# A minibinder against a bacterial RidA family protein

The target is a bacterial protein of the RidA family. Its site centers on a strand near the N-terminus, together with adjoining loops and the end of a nearby helix.

Target sequence: MLHYSQAVRIGDRVEISGQGGWNDDLVVAADLEDEIAQAFRNVERILSTAGASWANVVHVNSYHVGGFPPVVNETMAALFRRYMPDHAPIWTQIGVDALGLPEMRIEIRVTAIVR

Starting design, a 94-residue minibinder: GLSFEEFAAGLMAYLASLSDAELEAYRGDADALMDAIRDKADELDPDMEILDIDADIEEGPGYYDVVVDMDVEDDSGAPPVKIILVLMLPKKAN

Structure prediction before any mutation:
Amino acid sequence: MLHYSQAVRIGDRVEISGQGGWNDDLVVAADLEDEIAQAFRNVERILSTAGASWANVVHVNSYHVGGFPPVVNETMAALFRRYMPDHAPIWTQIGVDALGLPEMRIEIRVTAIVR
Amino acid sequence: GLSFEEFAAGLMAYLASLSDAELEAYRGDADALMDAIRDKADELDPDMEILDIDADIEEGPGYYDVVVDMDVEDDSGAPPVKIILVLMLPKKAN
């Protein structure tokens, strides 16, 4: 366990730490699509503790190990439609060599605005 | 005086500085935790007023989850600002 804050809200703005596709024991899902889906669930969970949800997300940064095979963007797009059916945030995605755990292939950080 | 961001950062540092024994004691006594947060807030910036606060600690495998939810007013005459702090604090071995 690393020592850091998961979320901070100041006024209407919520910032979260980057979320990977891990379960509560920090085990990363073996299947890539499952890992991406779990990262979205982890983002939703942390946002909810700060009084927000994906519906409030205005900015997404995603960080990917292994480049961008079609399954990555297909899965991201499907989850964006599922979690944010009524809007689209700004989105920057970046390929990286490694993330905080060796099995990680995705990390997602968001900014949300409540109201 | 501090910005709301500096104030929040100071409280996060304070919560992160608590020992396992202190976190365990506060887990059983949310009123004491909220009093401790108010005392630290006054030390950080006496011009910041916590108008409402709720704080909770839950225990997980090898860590504590700390959530603090408060409404804070500075001396500018502006409306209160919602501040929520969500921390995952690993238990410090020994």
């Amino acid at each position: 366990m690393l020592h850091y804050s998961q979320a901070v809200r100041i006024g209407d703005r919520v910032e979260i730490s980057g979320q990977g596709g891990w379960n509560d024991d920090l085990v990363v899902a073996a299947d890539l699509e499952d890992e991406i889906a779990q990262a979205f669930r982890n983002v939703e969970r942390i946002l909810s503790t700060a009084g927000a949800s994906w519906a409030n997300v205005v900015h997404v940064n995603s960080y990917h190990v292994g480049g961008f095979p079609p399954v990555v963007n297909e899965t991201m797009a499907a989850l964006f439609r599922r979690y944010m059916p009524d809007h689209a945030p700004i989105w920057t995605q970046i390929g990286v060599d490694a993330l905080g755990l060796p099995e990680m292939r995705i990390e997602i950080r968001v900014t949300a605005i409540v109201r | 005086g501090l910005s709301f961001e500096e104030f929040a950062a100071g409280l996060m540092a304070y919560l992160a500085s608590l020992s396992d024994a202190e976190l365990e004691a506060y887990r059983g006594d949310a009123d004491a935790l909220m009093d401790a947060i108010r005392d630290k807030a006054d030390e950080l910036d006496p011009d910041m007023e916590i108008l409402d606060i709720d704080a909770d600690i839950e225990e997980g495998p090898g860590y504590y989850d700390v959530v603090v939810d408060m409404d804070v007013e500075d001396d500018s005459g502006a409306p209160p600002v919602k501040i929520i702090l969500v921390l995952m604090l690993p238990k410090k071995a020994n």

All structures and binding outcomes here come from computation, and none has been measured.

The binder's third strand pairs with the target strand through backbone hydrogen bonds, while its first helix rests against target His3, Val8 and Ile10. Each candidate carries mutations in the binder and is compared with the template, the best design so far.

## The paired strand and its surroundings

The first candidate is Glu5→Gln + Ala16→Gly + Ile84→Gln. Glu5 contacts target Ile10, Ala16 target His3, and Ile84 target Arg9 and Ala50. For this variant, the interface is predicted to bind worse. Gln5 keeps its contact, Gly16 has none, and Gln84 retains only backbone pairing. Lost nonpolar packing is a likely cause.

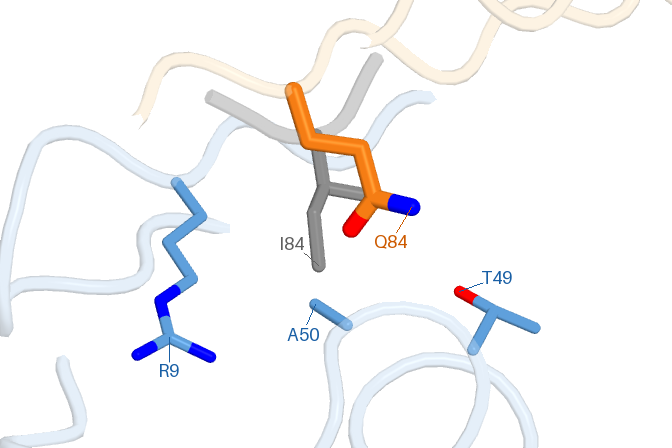
Ile84→Gln near target Arg9, Thr49 and Ala50, with the old side chain gray, the new one orange and target residues blue. Dashes in these pictures mark polar contacts in a single prediction; some don't hold up in repeat predictions, and the text doesn't count them.

In Val81→Asn + Val86→Thr + Pro90→Phe, the original residues lie against target Ile10, Gln6 and Ala7, and Met1 through His3, respectively. The mutations compromise predicted affinity. Hydrogen bonds form to target Gly11, Thr49 and His3, but apparently do not repay the lost packing or the cost of removing polar groups from water.

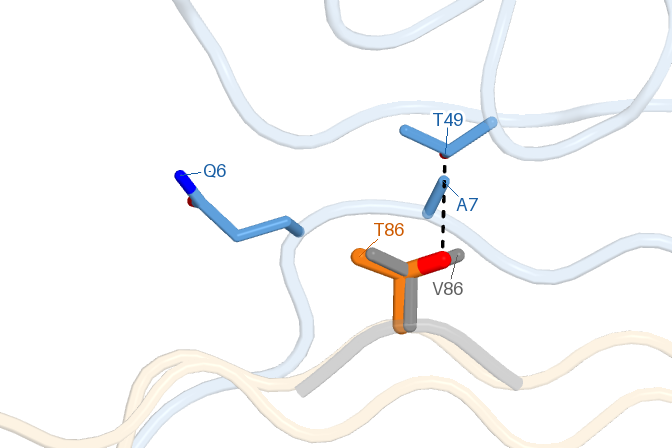
Val86→Thr beside target Gln6, Ala7 and Thr49.

Ile83→Tyr + Leu85→Lys + Leu87→Thr + Met88→Tyr replaces three residues that only graze the target strand, plus Met88, which contacts target Met1 and Gln6. Computed affinity turns out far lower, and no reliable binding pose emerges. Side chains alternate sides along a strand, so positions 83, 85 and 87 may support the binder's own core.

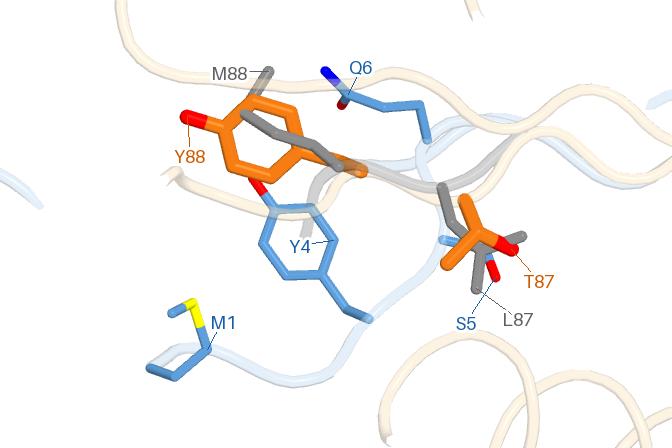
Met88→Tyr and Leu87→Thr with target Met1, Tyr4, Ser5 and Gln6.

Ser3→Thr + Gly60→Lys + Val86→Ile + Pro90→Met changes two loop residues without steady target contact, Val86 on target Gln6 and Ala7, and Pro90 on the target's N-terminus. The modelled interface binds better, and this candidate becomes the template. Ile86 additionally reaches target Thr49 and Ala50, Met90 contacts target Met1 and bonds through its backbone to target His3, and Met88 pairs with target Tyr4. Isoleucine's extra carbon and the longer pairing plausibly help, though no mutation is isolated.

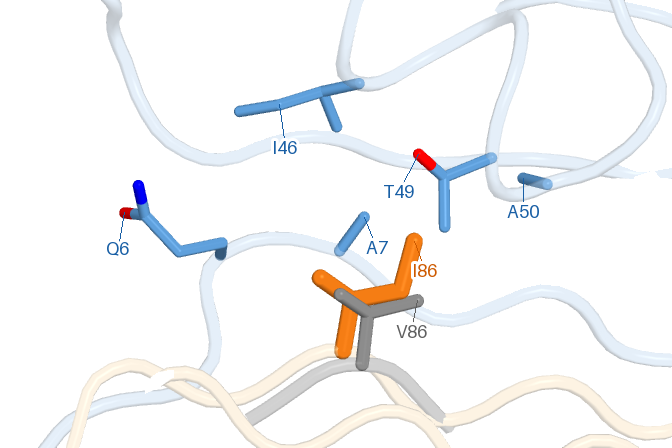
Val86→Ile among target Gln6, Ala7, Ile46, Thr49 and Ala50.

Next is Pro61→Tyr + Ile84→Thr + Met88→Trp + Leu89→Gln. Pro61 skims target Asp24 and Asp25, Ile84 contacts target Arg9 and Ala50, Met88 pairs with target Tyr4, and Leu89 meets target His3. The mutations are expected to compromise affinity. Thr84 preserves its contacts, while Trp88 reaches target Trp22 and Leu26 but gives up its backbone pairing, and Gln89 disengages. The end of the paired strand may be loosening.

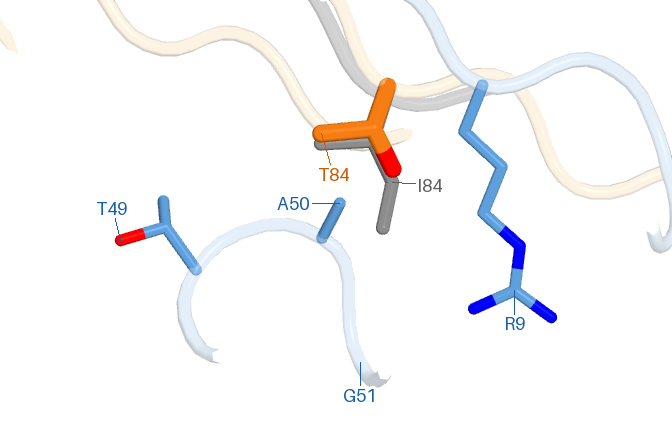
Ile84→Thr near target Arg9, Thr49, Ala50 and Gly51.

Phe4→Ile + Pro61→Lys + Leu85→Phe + Ile86→Asn alters three marginal contacts and Ile86, which bridges the target's strand and helix. Predicted affinity turns out much lower, with no dependable placement of the binder. A polar amide probably suits the space around position 86 poorly, although the other mutations may contribute.

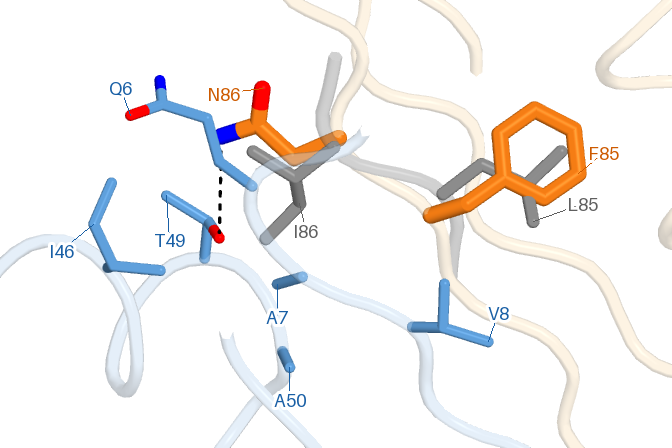
Ile86→Asn and Leu85→Phe with target Gln6, Ala7, Val8, Ile46, Thr49 and Ala50.

In Met12→Leu + Lys82→Tyr + Met90→Phe, the original side chains rest on target Val8, Arg9 and Met1, respectively. For this variant, the computed interface binds worse. Those contacts all persist and Phe90 adds target Leu2 and Leu26, so the contacts do not explain the result.

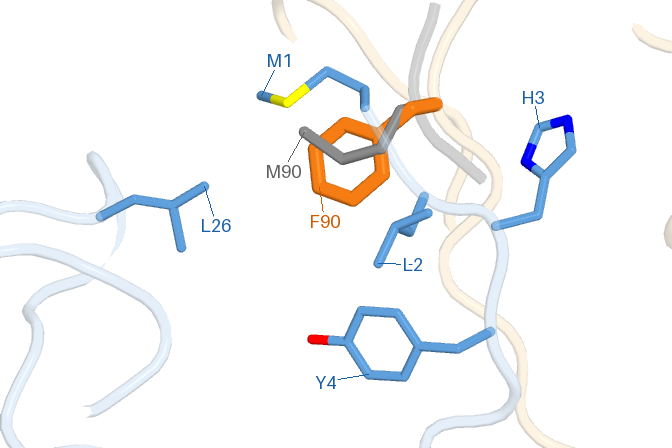
Met90→Phe beside target Met1 through Tyr4 and Leu26.

Ile86→Asn + Leu89→Asn replaces the isoleucine against target Gln6, Ala7, Thr49 and Ala50 and the leucine against target His3. The mutations severely compromise predicted affinity. Asn86 keeps its backbone pairing and hydrogen-bonds to target Thr49, but its packing shrinks to target Ala7, and Asn89 loses contact. A hydrogen bond again seems a poor substitute for nonpolar packing.

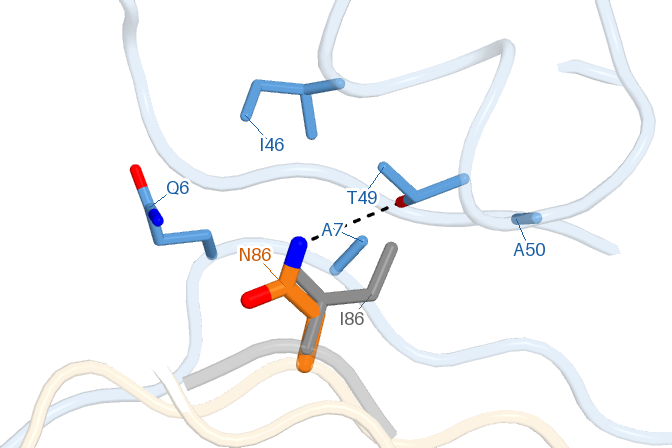
Ile86→Asn among target Gln6, Ala7, Ile46, Thr49 and Ala50.

## The flanking helix, the turn and the strand

Phe4→Tyr + Pro61→Lys involves peripheral residues, with Phe4 brushing target Ile10 and Pro61 target Asp24 and Asp25. Modelled affinity turns out higher, and both mutations enter the template. Tyr4 and Lys61 still make only glancing contacts, which leaves the cause uncertain. A positive charge near the target's acidic loop may help.

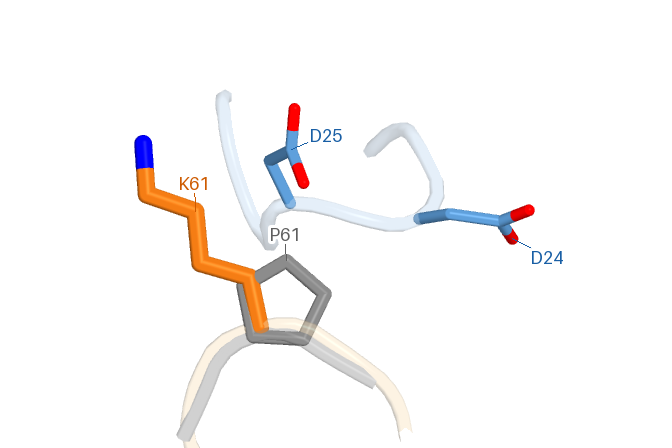
Pro61→Lys near target Asp24 and Asp25.

Ile83→Lys + Ile86→Gln + Met88→Ala changes a residue grazing target Arg9, the central isoleucine against the target helix, and the methionine on target Gln6. The interface is predicted to bind far worse, and the binder has no trustworthy pose. Removing hydrophobic bulk from both faces of the strand could damage fold and interface alike.

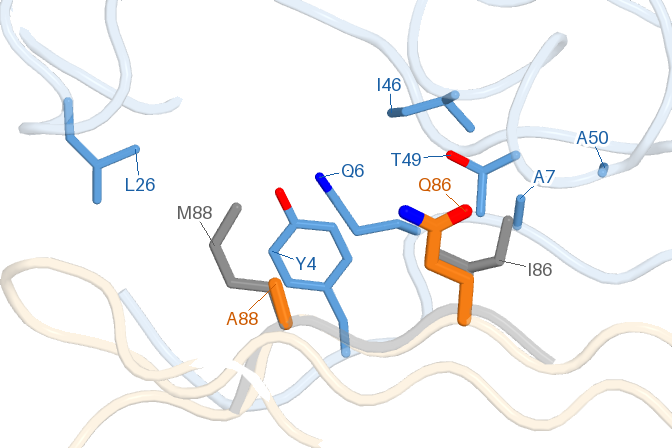
Ile86→Gln and Met88→Ala overlaid on the template's pose, near target Tyr4, Gln6, Ala7, Thr49 and Ala50.

In Met12→Gly + Tyr63→Gln + Leu87→Pro, Met12 contacts target Val8 and Leu87 target Ser5, while Tyr63 lies on target Leu26 and hydrogen-bonds to the backbone of target Asp24. The mutations compromise computed affinity. These contacts fade or vanish and Ile86 loses some packing, although Lys61 gains a salt bridge to target Asp25. Glycine in a helix and proline in a strand may also destabilize the binder.

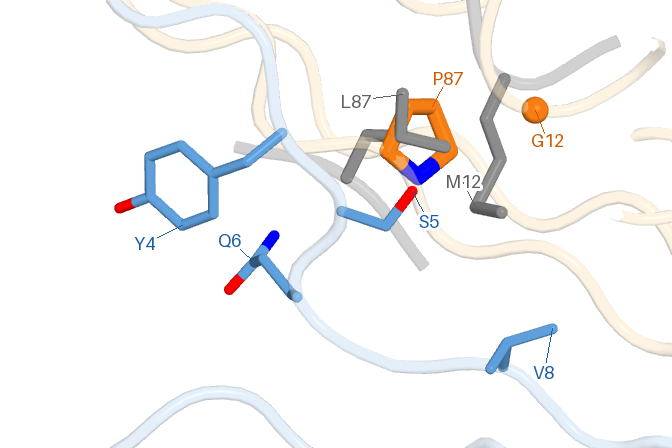
Leu87→Pro and Met12→Gly with target Tyr4, Ser5, Gln6 and Val8.

Gly62→Leu + Tyr64→Phe changes a loop residue and a second-strand residue, neither in steady contact with the target. Expected affinity turns out far lower. No reliable pose is found, and the contacts offer no explanation. An effect on the binder's own structure is possible.

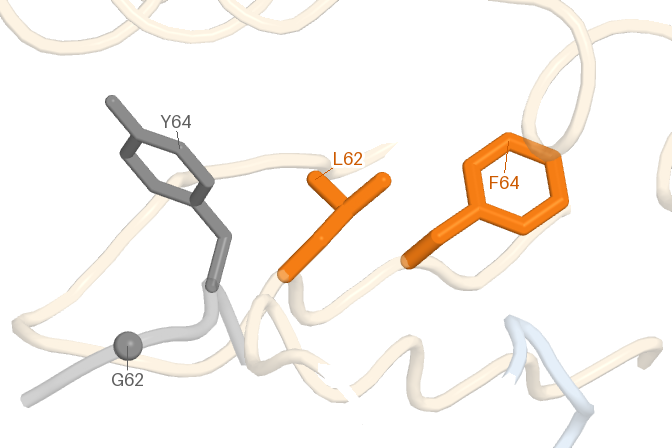
Gly62→Leu and Tyr64→Phe overlaid on the template's pose, with no target residue close enough to draw.

Lys82→Glu + Ile83→Glu replaces Lys82, which lies on target Arg9 and pairs with target Gly11, and its lightly engaged neighbor. The modelled interface binds much worse. The pairing slips by one residue, so that Glu83, Leu85 and Leu87 bond to target Gly11, Arg9 and Ala7, while Met12 and Tyr63 lose their contacts. Despite the nearby arginine, these acids appear to upset the side-chain pattern that aligns the strand.

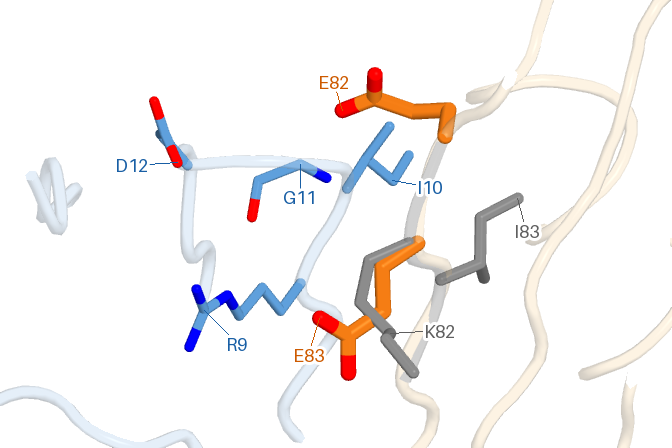
Lys82→Glu and Ile83→Glu near target Arg9 through Asp12, with the template binder overlaid on the candidate's pose.

## The strand and the target's N-terminus and acidic loop

Ile86→Val + Met88→Leu + Met90→Phe + Lys92→Tyr runs along the strand and beyond it. Ile86 reaches target Ala50, Met88 target Gln6, and Met90 target Met1 and Leu2, while Lys92 skims target His3. The mutations compromise predicted affinity. Leu88 and Phe90 add packing on target Tyr4 and Leu26, but Val86 falls short of target Ala50, and Lys60 sits near the like charge of target Arg45. Either drawback could contribute.

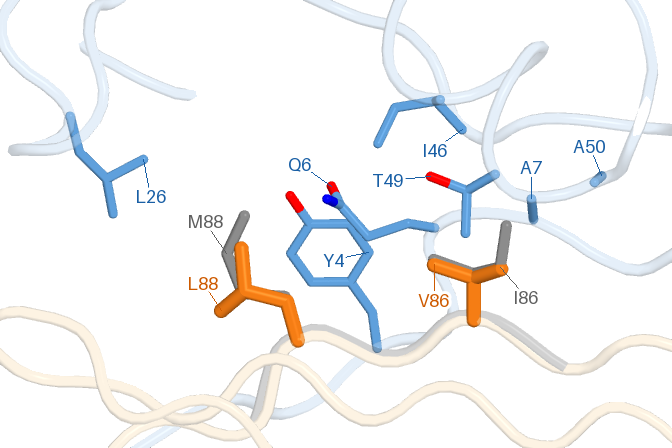
Ile86→Val and Met88→Leu with target Tyr4, Gln6, Ala7, Leu26, Thr49 and Ala50.

In Tyr63→His + Lys82→Asn + Met88→Ser + Leu89→Tyr, the original residues engage target Asp24 and Leu26, Arg9, Tyr4 and Gln6, and His3, respectively. Computed affinity turns out far lower. His63 and Tyr89 make no steady contact, Asn82 keeps only backbone pairing, and Ser88 no longer pairs with target Tyr4. Losses at both ends of the interface probably add up.

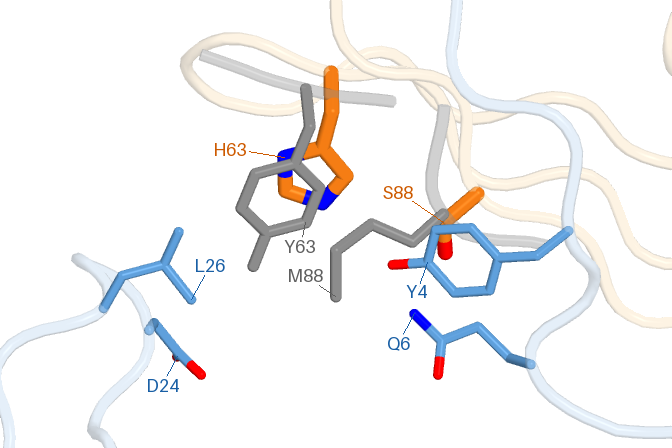
Met88→Ser and Tyr63→His near target Tyr4, Gln6, Asp24 and Leu26.

Met88→Asn + Met90→Ala exchanges the methionine on target Gln6 and the one on target Met1 and Leu2. For this variant, the interface is expected to bind worse. The backbone hydrogen bonds survive, but Ala90 rests only against target His3, and Tyr63 leaves target Leu26. The shorter side chains likely cover this patch less well.

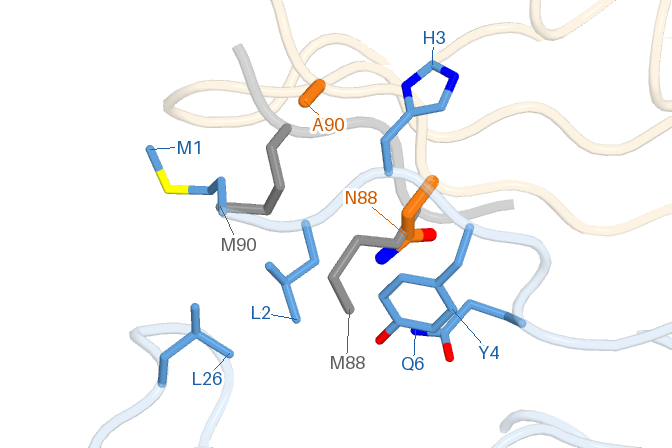
Met88→Asn and Met90→Ala with target Met1 through Tyr4, Gln6 and Leu26.

Ala25→Glu + Gly28→Ala + Gly62→Leu changes two residues in the binder's second helix and one in a loop, none steadily touching the target. The mutations boost predicted affinity and are carried forward. Leu62 and Met90 now both meet target Leu26, which may bury it more fully, while Glu25 and Ala28 stay off the interface and may stabilize their helix. Since Leu62 is accommodated here, the earlier loss with Gly62→Leu + Tyr64→Phe points to Phe64 or to that combination.

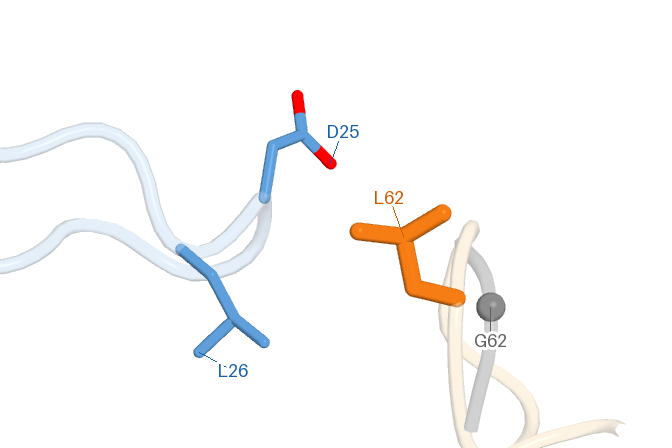
Gly62→Leu beside target Asp25 and Leu26.

Tyr4→Phe + Ile84→Val + Ile86→Leu + Leu87→Phe alters two light contacts, along with Ile84 on target Arg9 and Ala50 and Ile86 between the target's strand and helix. Modelled affinity turns out far lower, and the binder cannot be placed reliably. All the new residues are hydrophobic, which suggests that shape matters too, though the responsible mutation is unknown.

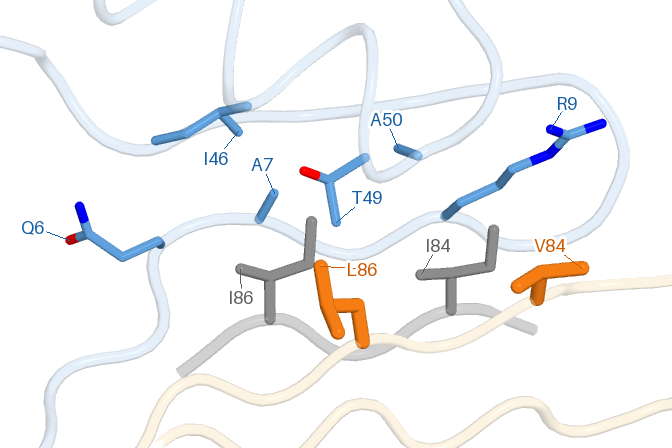
Ile86→Leu and Ile84→Val overlaid on the template's pose, near target Gln6, Ala7, Arg9, Ile46, Thr49 and Ala50.

## The whole interface

The best design is predicted to bind far better than the start. It carries Ser3→Thr + Phe4→Tyr + Ala25→Glu + Gly28→Ala + Gly60→Lys + Pro61→Lys + Gly62→Leu + Val86→Ile + Pro90→Met.

Final sequence: GLTYEEFAAGLMAYLASLSDAELEEYRADADALMDAIRDKADELDPDMEILDIDADIEEKKLYYDVVVDMDVEDDSGAPPVKIILILMLMKKAN

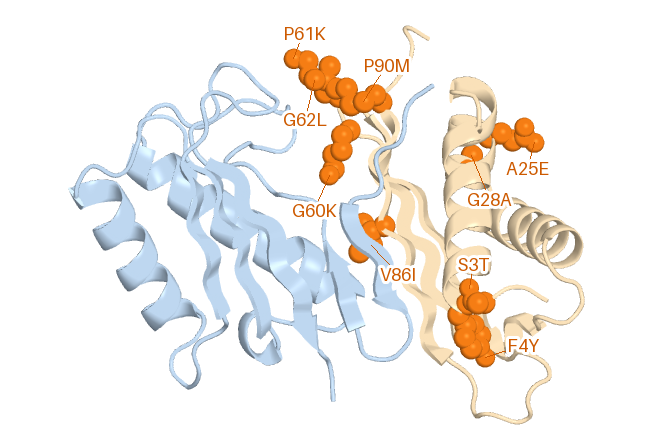
The final complex, with the target pale blue, the binder pale orange and side chains that differ from the start as orange spheres.

The predictions favor a binder strand whose positions 82, 84, 86 and 88 pair with the target backbone from Gly11 to Tyr4. Isoleucine is preferred at 84 and 86, where it reaches the target helix. Long side chains suit the ends, with Lys82 along target Arg9, Met88 on target Tyr4 and Gln6, and Met90 on target Leu2 and Leu26.

On one flank, the favored design covers target Val8 with Met12, and target Ile10 with Glu5 and Val81. On the other, Leu62 and Tyr63 cover target Leu26, and lysines face the acidic loop, with Lys60 forming a salt bridge to target Asp24.

Because the mutations come in groups, preferences at single positions remain inferences. With that caution, the predictions disfavor polar residues at 84, 86 and 89, charges at 83 and 85, short side chains at 88 and 90, and residues that break the binder's helix or strand. They also give no assurance that an added hydrogen bond or a larger aromatic contact will improve a design.